The target is a YqcC-like domain-containing protein from Lacimicrobium.

Target sequence: MSAVSSKHKQTLRLLGRLRLSLEQQALWQSVPPSSAELASEQPFCCDTLMFEQWLQFVFIPKMEALCQHQLPLPGHMSLLPMAEQAWPEHVRGSELMQTLHAFDQLYRQEP

Starting binder: DLEREIERAYRRLERLARRSGSRRMRRKARLGAAYSSLAADFMTPAQMRSQIAILEEWIAELEREEQ

Predicted complex (target, then binder):
């Protein structure tokens, strides 16, 4: 076992937690959006997709591919403000929100 | 380039929100920063142009409130 964990390995673990927590909240769906919905010209397909759909069908697949192919990961990113905008307060404190917080900590910009 | 335009816009929004003291405007600035963090990896050029337009509308709103 490697004593050095790569950001790719840590990201894959968080993506697994993200999927499970989306399933626990009944936010994971079996039917994908249409190709027209995914071709939206709005940021994050915000006119055609819910935030959880964007996570399931855009974010997770892209991040998994980057990890599986050892490609460069984003330098920093922040998901938590988008989740706070998209989901009601009863989701706060959930495993889902904790997972997104862990993502933001892993990808925070360090001086 | 579009990524630089997004970054300039959110930094201006962040400065204006900080001066405003408004909770609503600080929330917008946090959203703008989050969107900007994802632009290079998750937005097409068309989506980036739409994002810039959104940020510029928020900036104009804040600048109007200061006057």
């Amino acid at each position: 076992m490697s004593a050095v964990s790569s950001k790719h390995k840590q990201t894959l673990r968080l993506l697994g937690r993200l999927r499970l927590s989306l399933e626990q909240q009944a936010l994971w769906q079996s039917v994908p959006p249409s190709s027209a919905e995914l071709a939206s010209e709005q940021p994050f397909c915000c006119d055609t997709l819910m935030f959880e759909q964007w996570l399931q069908f855009v974010f997770i697949p892209k991040m998994e591919a980057l990890c599986q192919h050892q490609l460069p990961l984003p330098g920093h990113m922040s998901l938590l403000p988008m989740a706070e905008q998209a989901w009601p307060e009863h989701v706060r404190g959930s495993e889902l929100m904790q997972t997104l917080h862990a993502f933001d900590q892993l990808y925070r910009q360090e001086p | 380039d579009l990524e630089r335009e997004i970054e300039r816009a959110y930094r201006r929004l962040e400065r204006l929100a900080r001066r405003s003291g408004s909770r609503r405007m600080r929330r917008k600035a946090r959203l703008g920063a989050a969107y900007s963090s994802l632009a290079a990896d998750f937005m097409t050029p068309a989506q980036m142009r739409s994002q810039i337009a959104i940020l510029e509308e928020w900036i104009a709103e804040l600048e109007r409130e200061e006057q």

Every structure here, and every gain, loss or tie in binding, is computed rather than measured.

## Design 1: A34→R and L38→Q

On the binder's second helix, A34 rests against target S78 and P81, and L38 against target F44, M77 and L79. With A34→R and L38→Q, predicted binding comes out far weaker than for the starting design. No reliable complex emerges. Arginine may crowd a tight spot, and glutamine brings a polar amide to a greasy patch. The start remains the running best.

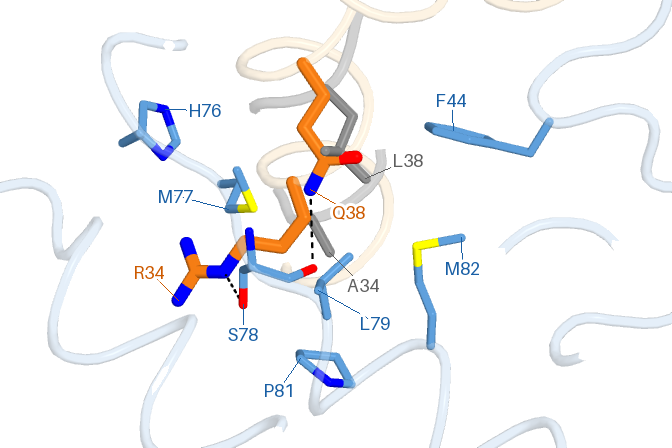
L38→Q and A34→R near target F44, M77, S78 and P81, with old side chains gray, new ones orange and target residues blue. In every panel, a dashed line is a polar contact in that particular model; the text follows the consensus of the predictions, so the two can differ.

## Design 2: Y35→F and Q47→M

Binder Y35 touches target F44 and M82. Q47, on the third helix, lies along the target's S40–P43 loop and hydrogen-bonds to the backbone of S40 and Q42. Following Y35→F and Q47→M, the binder is predicted to bind much more weakly, and its placement is uncertain. Methionine cannot reproduce glutamine's hydrogen bonds, though the lost tyrosine hydroxyl could also matter.

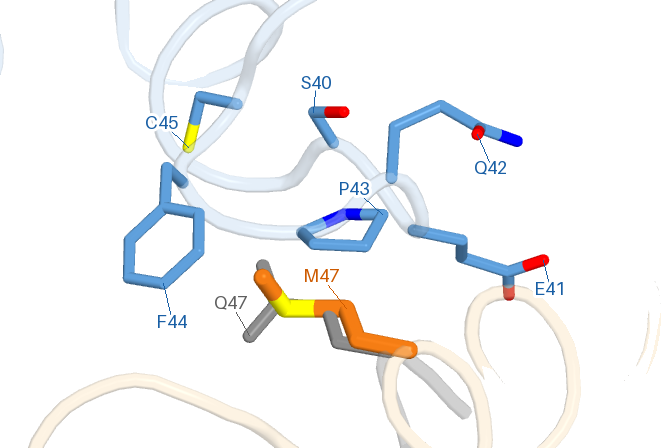
Q47→M overlaid on the earlier pose, beside target S40–C45.

## Design 3: A34→R and D41→N

Binder D41 touches target P74 and makes a backbone hydrogen bond to target K62. If D41→N accompanies A34→R, at the site facing target S78 and P81, the binder is expected to bind far less strongly. Again there is no dependable structure. Arginine is the common factor with design 1, suggesting limited room at 34.

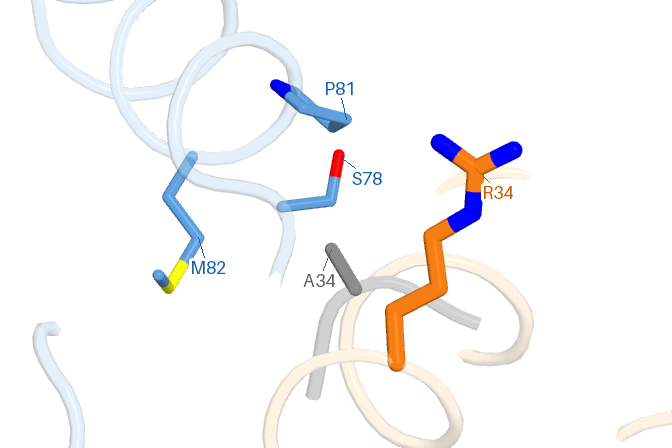
A34→R beside target S78, P81 and M82.

## Design 4: Y35→H and L38→S

Binder Y35 and L38 share target F44, with the leucine also reaching M77 and L79. Modelled binding after Y35→H and L38→S is worse than that of the running best. Histidine keeps tyrosine's partners, but serine retains only F44, and binder S37 loses its hydrogen bond to the target's S78 backbone. Reduced hydrophobic coverage is a likely cause.

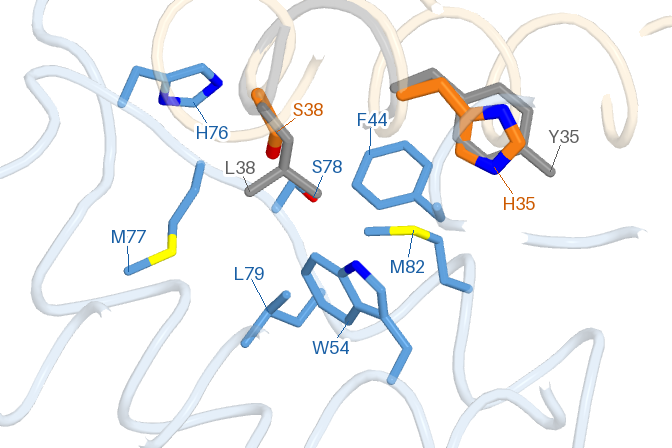
L38→S and Y35→H near target F44, M77, L79 and M82.

## Design 5: A34→S and D41→T

Binder A34 sits against target S78 and P81, and D41 by target K62 and P74. For A34→S with D41→T, the computed verdict is beneficial. Serine stays against P81 and adds a hydrogen bond to the S78 backbone. Threonine gives up the bond to K62 but nestles against K62 and P74. A small hydroxyl plausibly suits the exposed backbone, although either replacement could supply the gain. Both carry forward in the new running best.

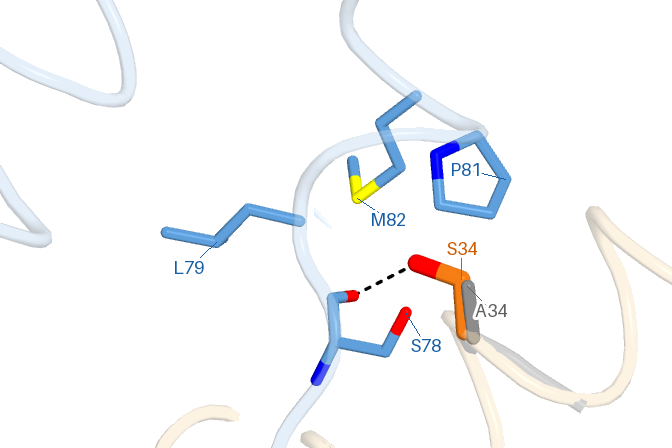
A34→S beside target S78, L79, P81 and M82.

## Design 6: Q47→E and Q51→E

Binder Q47 bonds to the backbone of the target's S40–P43 loop, while Q51 leans on P43. With Q47→E and Q51→E, predicted binding comes out far weaker than for the running best, and no convincing complex forms. Glutamate cannot donate hydrogen bonds as glutamine does, and the added negative charge may repel target E41.

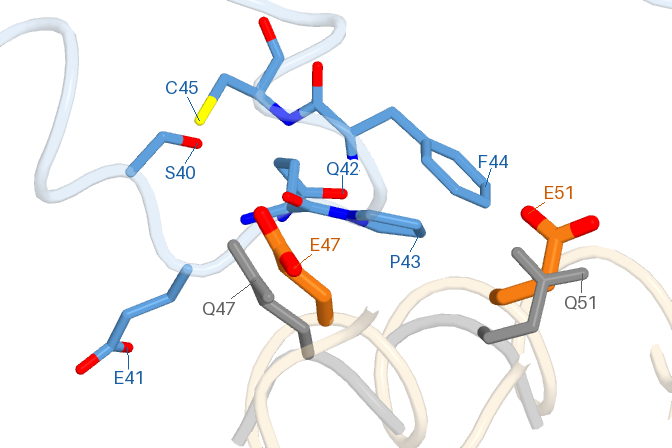
Q47→E and Q51→E overlaid on the earlier pose, beside target S40–C45.

## Design 7: S34→G and Q47→E

Binder S34 and Q47 both hydrogen-bond to target backbone, at S78 and at S40 and Q42 respectively. Following S34→G and Q47→E, the binder is expected to bind much more weakly. Its position is unresolved, but both side-chain donors are gone, and glycine may also loosen the helix.

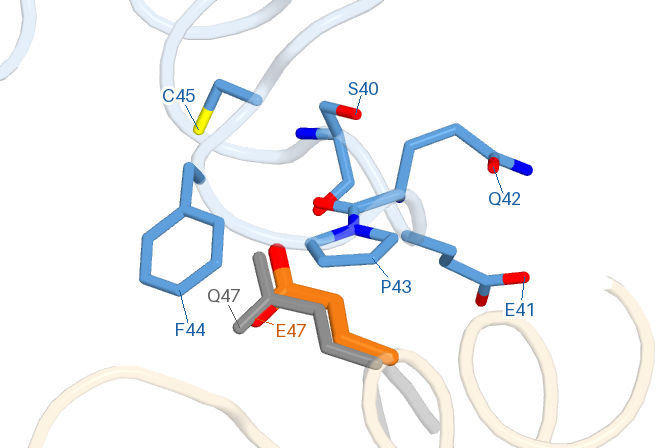
Q47→E overlaid on the earlier pose, beside target S40–C45.

## Design 8: Q47→A and S50→T

Binder S50 hydrogen-bonds to the backbone of target E41, between Q47's partners S40 and Q42. If the binder receives Q47→A and S50→T, it is predicted to bind less strongly. Alanine makes a backbone-to-backbone bond with E41, and both new residues touch target P43, which binder I54 leaves. These contacts apparently cannot make up for the lost side-chain hydrogen bonds.

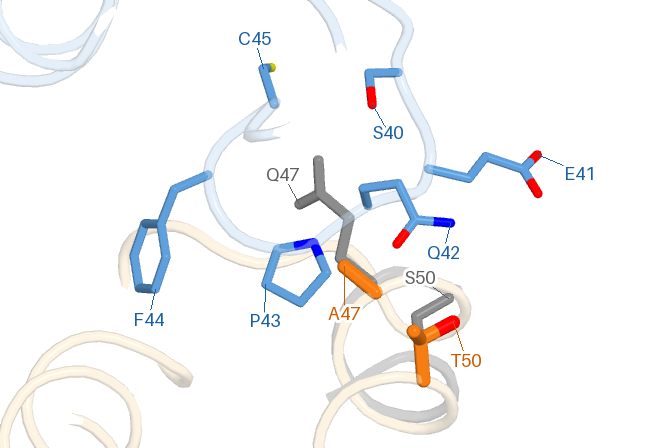
Q47→A and S50→T beside target S40–C45.

## Design 9: S34→Q and L38→W

Binder S34 bonds to target S78, and a helical turn away L38 covers target F44, M77 and L79. Computed binding after S34→Q and L38→W is far worse than that of the running best. Tryptophan reaches further, to target W54, S78 and M82, but glutamine only grazes S78 and P81, and binder R30 loses its salt bridge to target E84. The extra bulk may push the helix out of place.

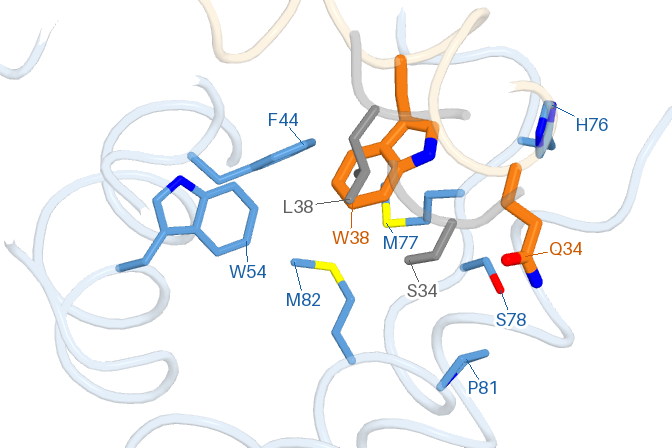
L38→W and S34→Q near target F44, W54, M77, S78 and P81.

## Design 10: S34→A and Y35→F

Binder S34 meets target S78 and P81, while Y35 meets F44 and M82. The predicted verdict on S34→A with Y35→F, each removing a hydroxyl, is strongly detrimental. Both residues keep their neighbours, but the hydrogen bond from 34 disappears and binder L38 loses target L79. That supports a role for serine, though the contacts hardly explain so large a drop.

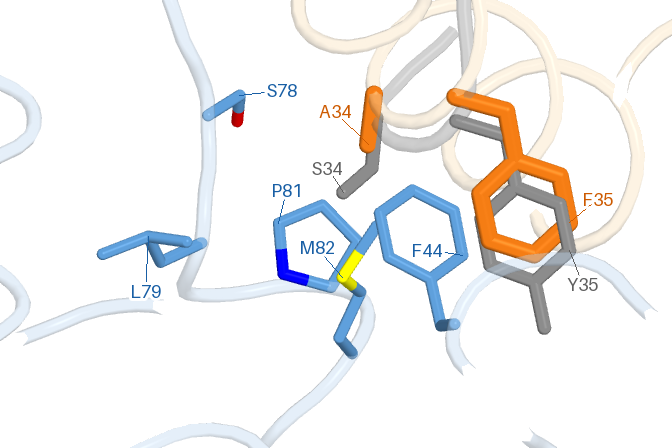
S34→A and Y35→F near target F44, S78, P81 and M82.

## Design 11: S37→F and A46→D

Binder S37 touches target H76 and M77 and bonds to the S78 backbone, while A46 touches target E41. With S37→F and A46→D, modelled binding comes out weaker than for the running best. Phenylalanine lies against H76 and S78 without the hydrogen bond, and aspartate puts a negative charge near E41. Either could hurt, as could the accompanying loss of binder R30's salt bridge.

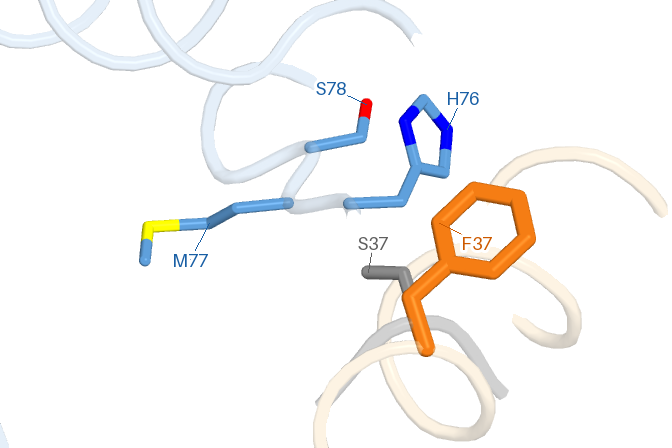
S37→F beside target H76, M77 and S78.

## Design 12: M43→W and Q47→L

Binder M43, in the loop between the second and third helices, touches target P43 and F44, close to where Q47 holds the target backbone. Following M43→W and Q47→L, the binder is predicted to bind much more weakly. No trustworthy arrangement emerges. Leucine cannot supply glutamine's hydrogen bonds, and tryptophan may crowd the loop.

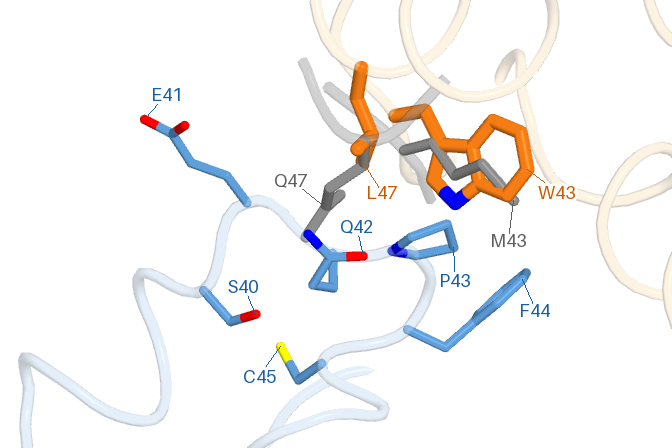
Q47→L and M43→W overlaid on the earlier pose, beside target S40–C45.

## Design 13: A46→L and Q47→N

Binder A46 rests on target E41, and Q47 bonds to the backbone on either side of it. If edited by A46→L and Q47→N, the binder is expected to bind less strongly. Leucine still touches E41, and asparagine bonds to the backbone of S40, E41 and Q42. However, binder Q51 and I54 both lose target P43. Perhaps the shorter amide keeps its bonds by shifting the helix.

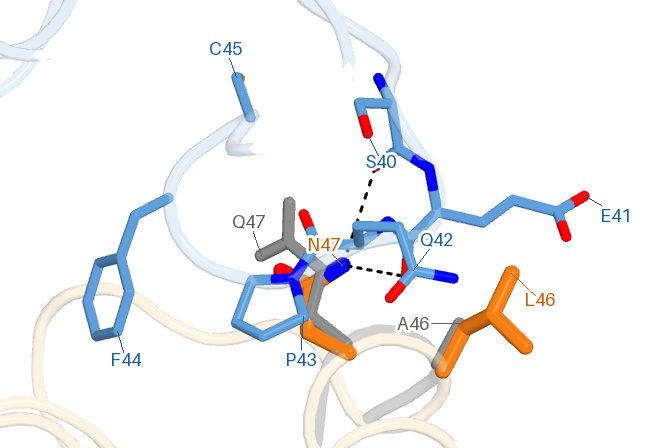
Q47→N and A46→L beside target S40–C45.

## Design 14: L31→I and M43→A

Binder L31, on the second helix, touches target P81 and M82, and M43 touches target P43 and F44. Predicted binding after L31→I and M43→A is better than that of the running best. Isoleucine adds target Q85, while alanine makes no lasting contact. Binder Y35 trades target M82 for P43, S34 trades P81 for M82, and S50 gains a hydrogen bond to target Q42. Trimming methionine may let the surfaces settle together, but its effect cannot be separated from isoleucine's. Both replacements join the running best.

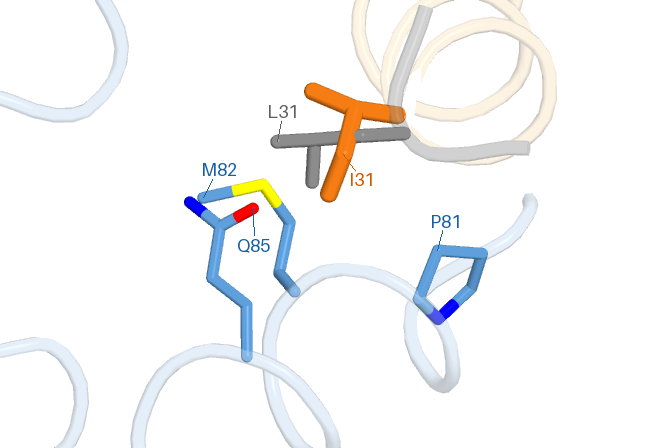
L31→I beside target P81, M82 and Q85.

## Design 15: T41→W and Q47→R

Binder T41 lies against target K62 and P74, and Q47 bonds to the backbone of target S40 and Q42. For T41→W with Q47→R, the computed verdict is strongly detrimental. Tryptophan reaches target L66 and L73, while arginine bonds to the backbone of A39 and S40, abandoning Q42. Binder I31, S34 and S37 lose target P81, M82 and M77 respectively, so the larger residues seem to displace the second helix.

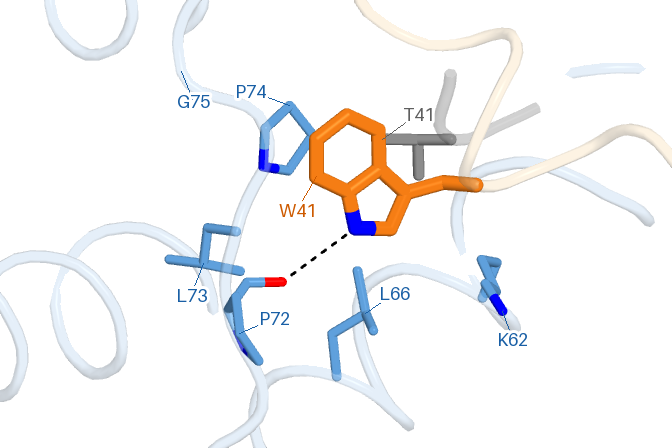
T41→W near target K62, L66, L73 and P74.

## Design 16: A33→E and Y35→F

Binder A33 only brushes target S78, and Y35 now touches target P43 and F44. With A33→E and Y35→F, predicted binding comes out about equal to the running best. Glutamate hydrogen-bonds to target H76, and phenylalanine keeps tyrosine's partners. The tyrosine hydroxyl looks dispensable here, unless the replacements offset each other. Neither is carried forward.

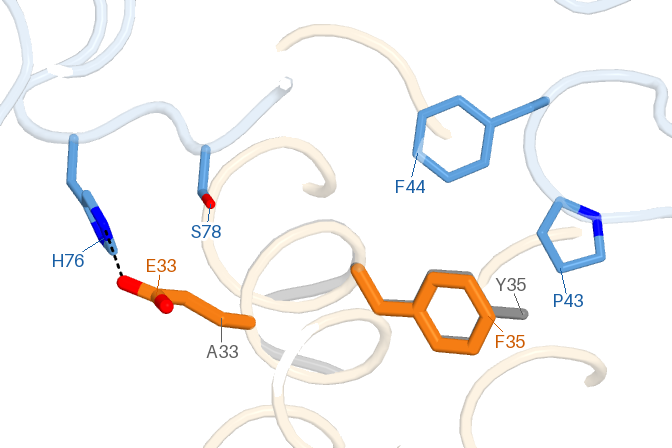
Y35→F and A33→E near target P43, F44, H76 and S78.

## What this target wants

The best overall is design 14, combining L31→I, A34→S, D41→T and M43→A. It is predicted to bind far better than the start, with a confidently modelled interface.

Final binder: DLEREIERAYRRLERLARRSGSRRMRRKARIGASYSSLAATFATPAQMRSQIAILEEWIAELEREEQ

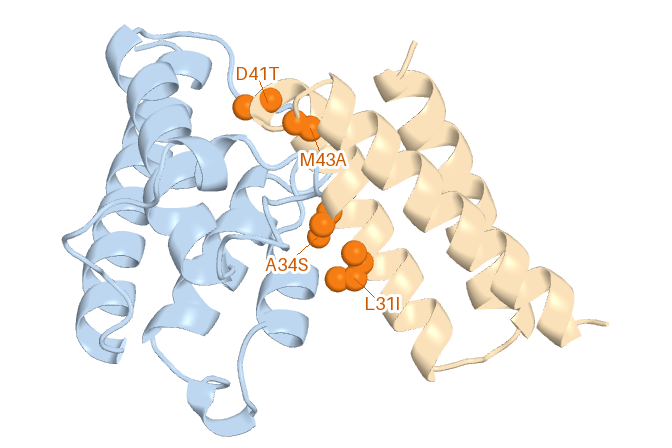
The final complex, with the target pale blue, the binder pale orange and changed side chains as orange spheres.

The predictions favor a hydrophobic centre: binder I31 against target P81 and M82, an aromatic ring at 35 against P43 and F44, and L38 against F44, M77 and L79. Binder F42, never varied, covers target W54, F59, K62 and M63.

Around that centre, they favor polar side chains that reach target backbone: serines at binder 34 and 37 for S78, and glutamine at 47 for S40 and Q42. Every design replacing Q47 fares worse, though always with a second replacement. Compact residues suit binder 41, 43 and 46. The best design also keeps R30 paired with target E84, and S50, Q51 and I54 against target P43.

The predictions argue against bulk at binder 34, 37, 38 and 41, polar residues at 38, and negative charge near target E41. Extra contacts from a large side chain count for little when its neighbours lose theirs.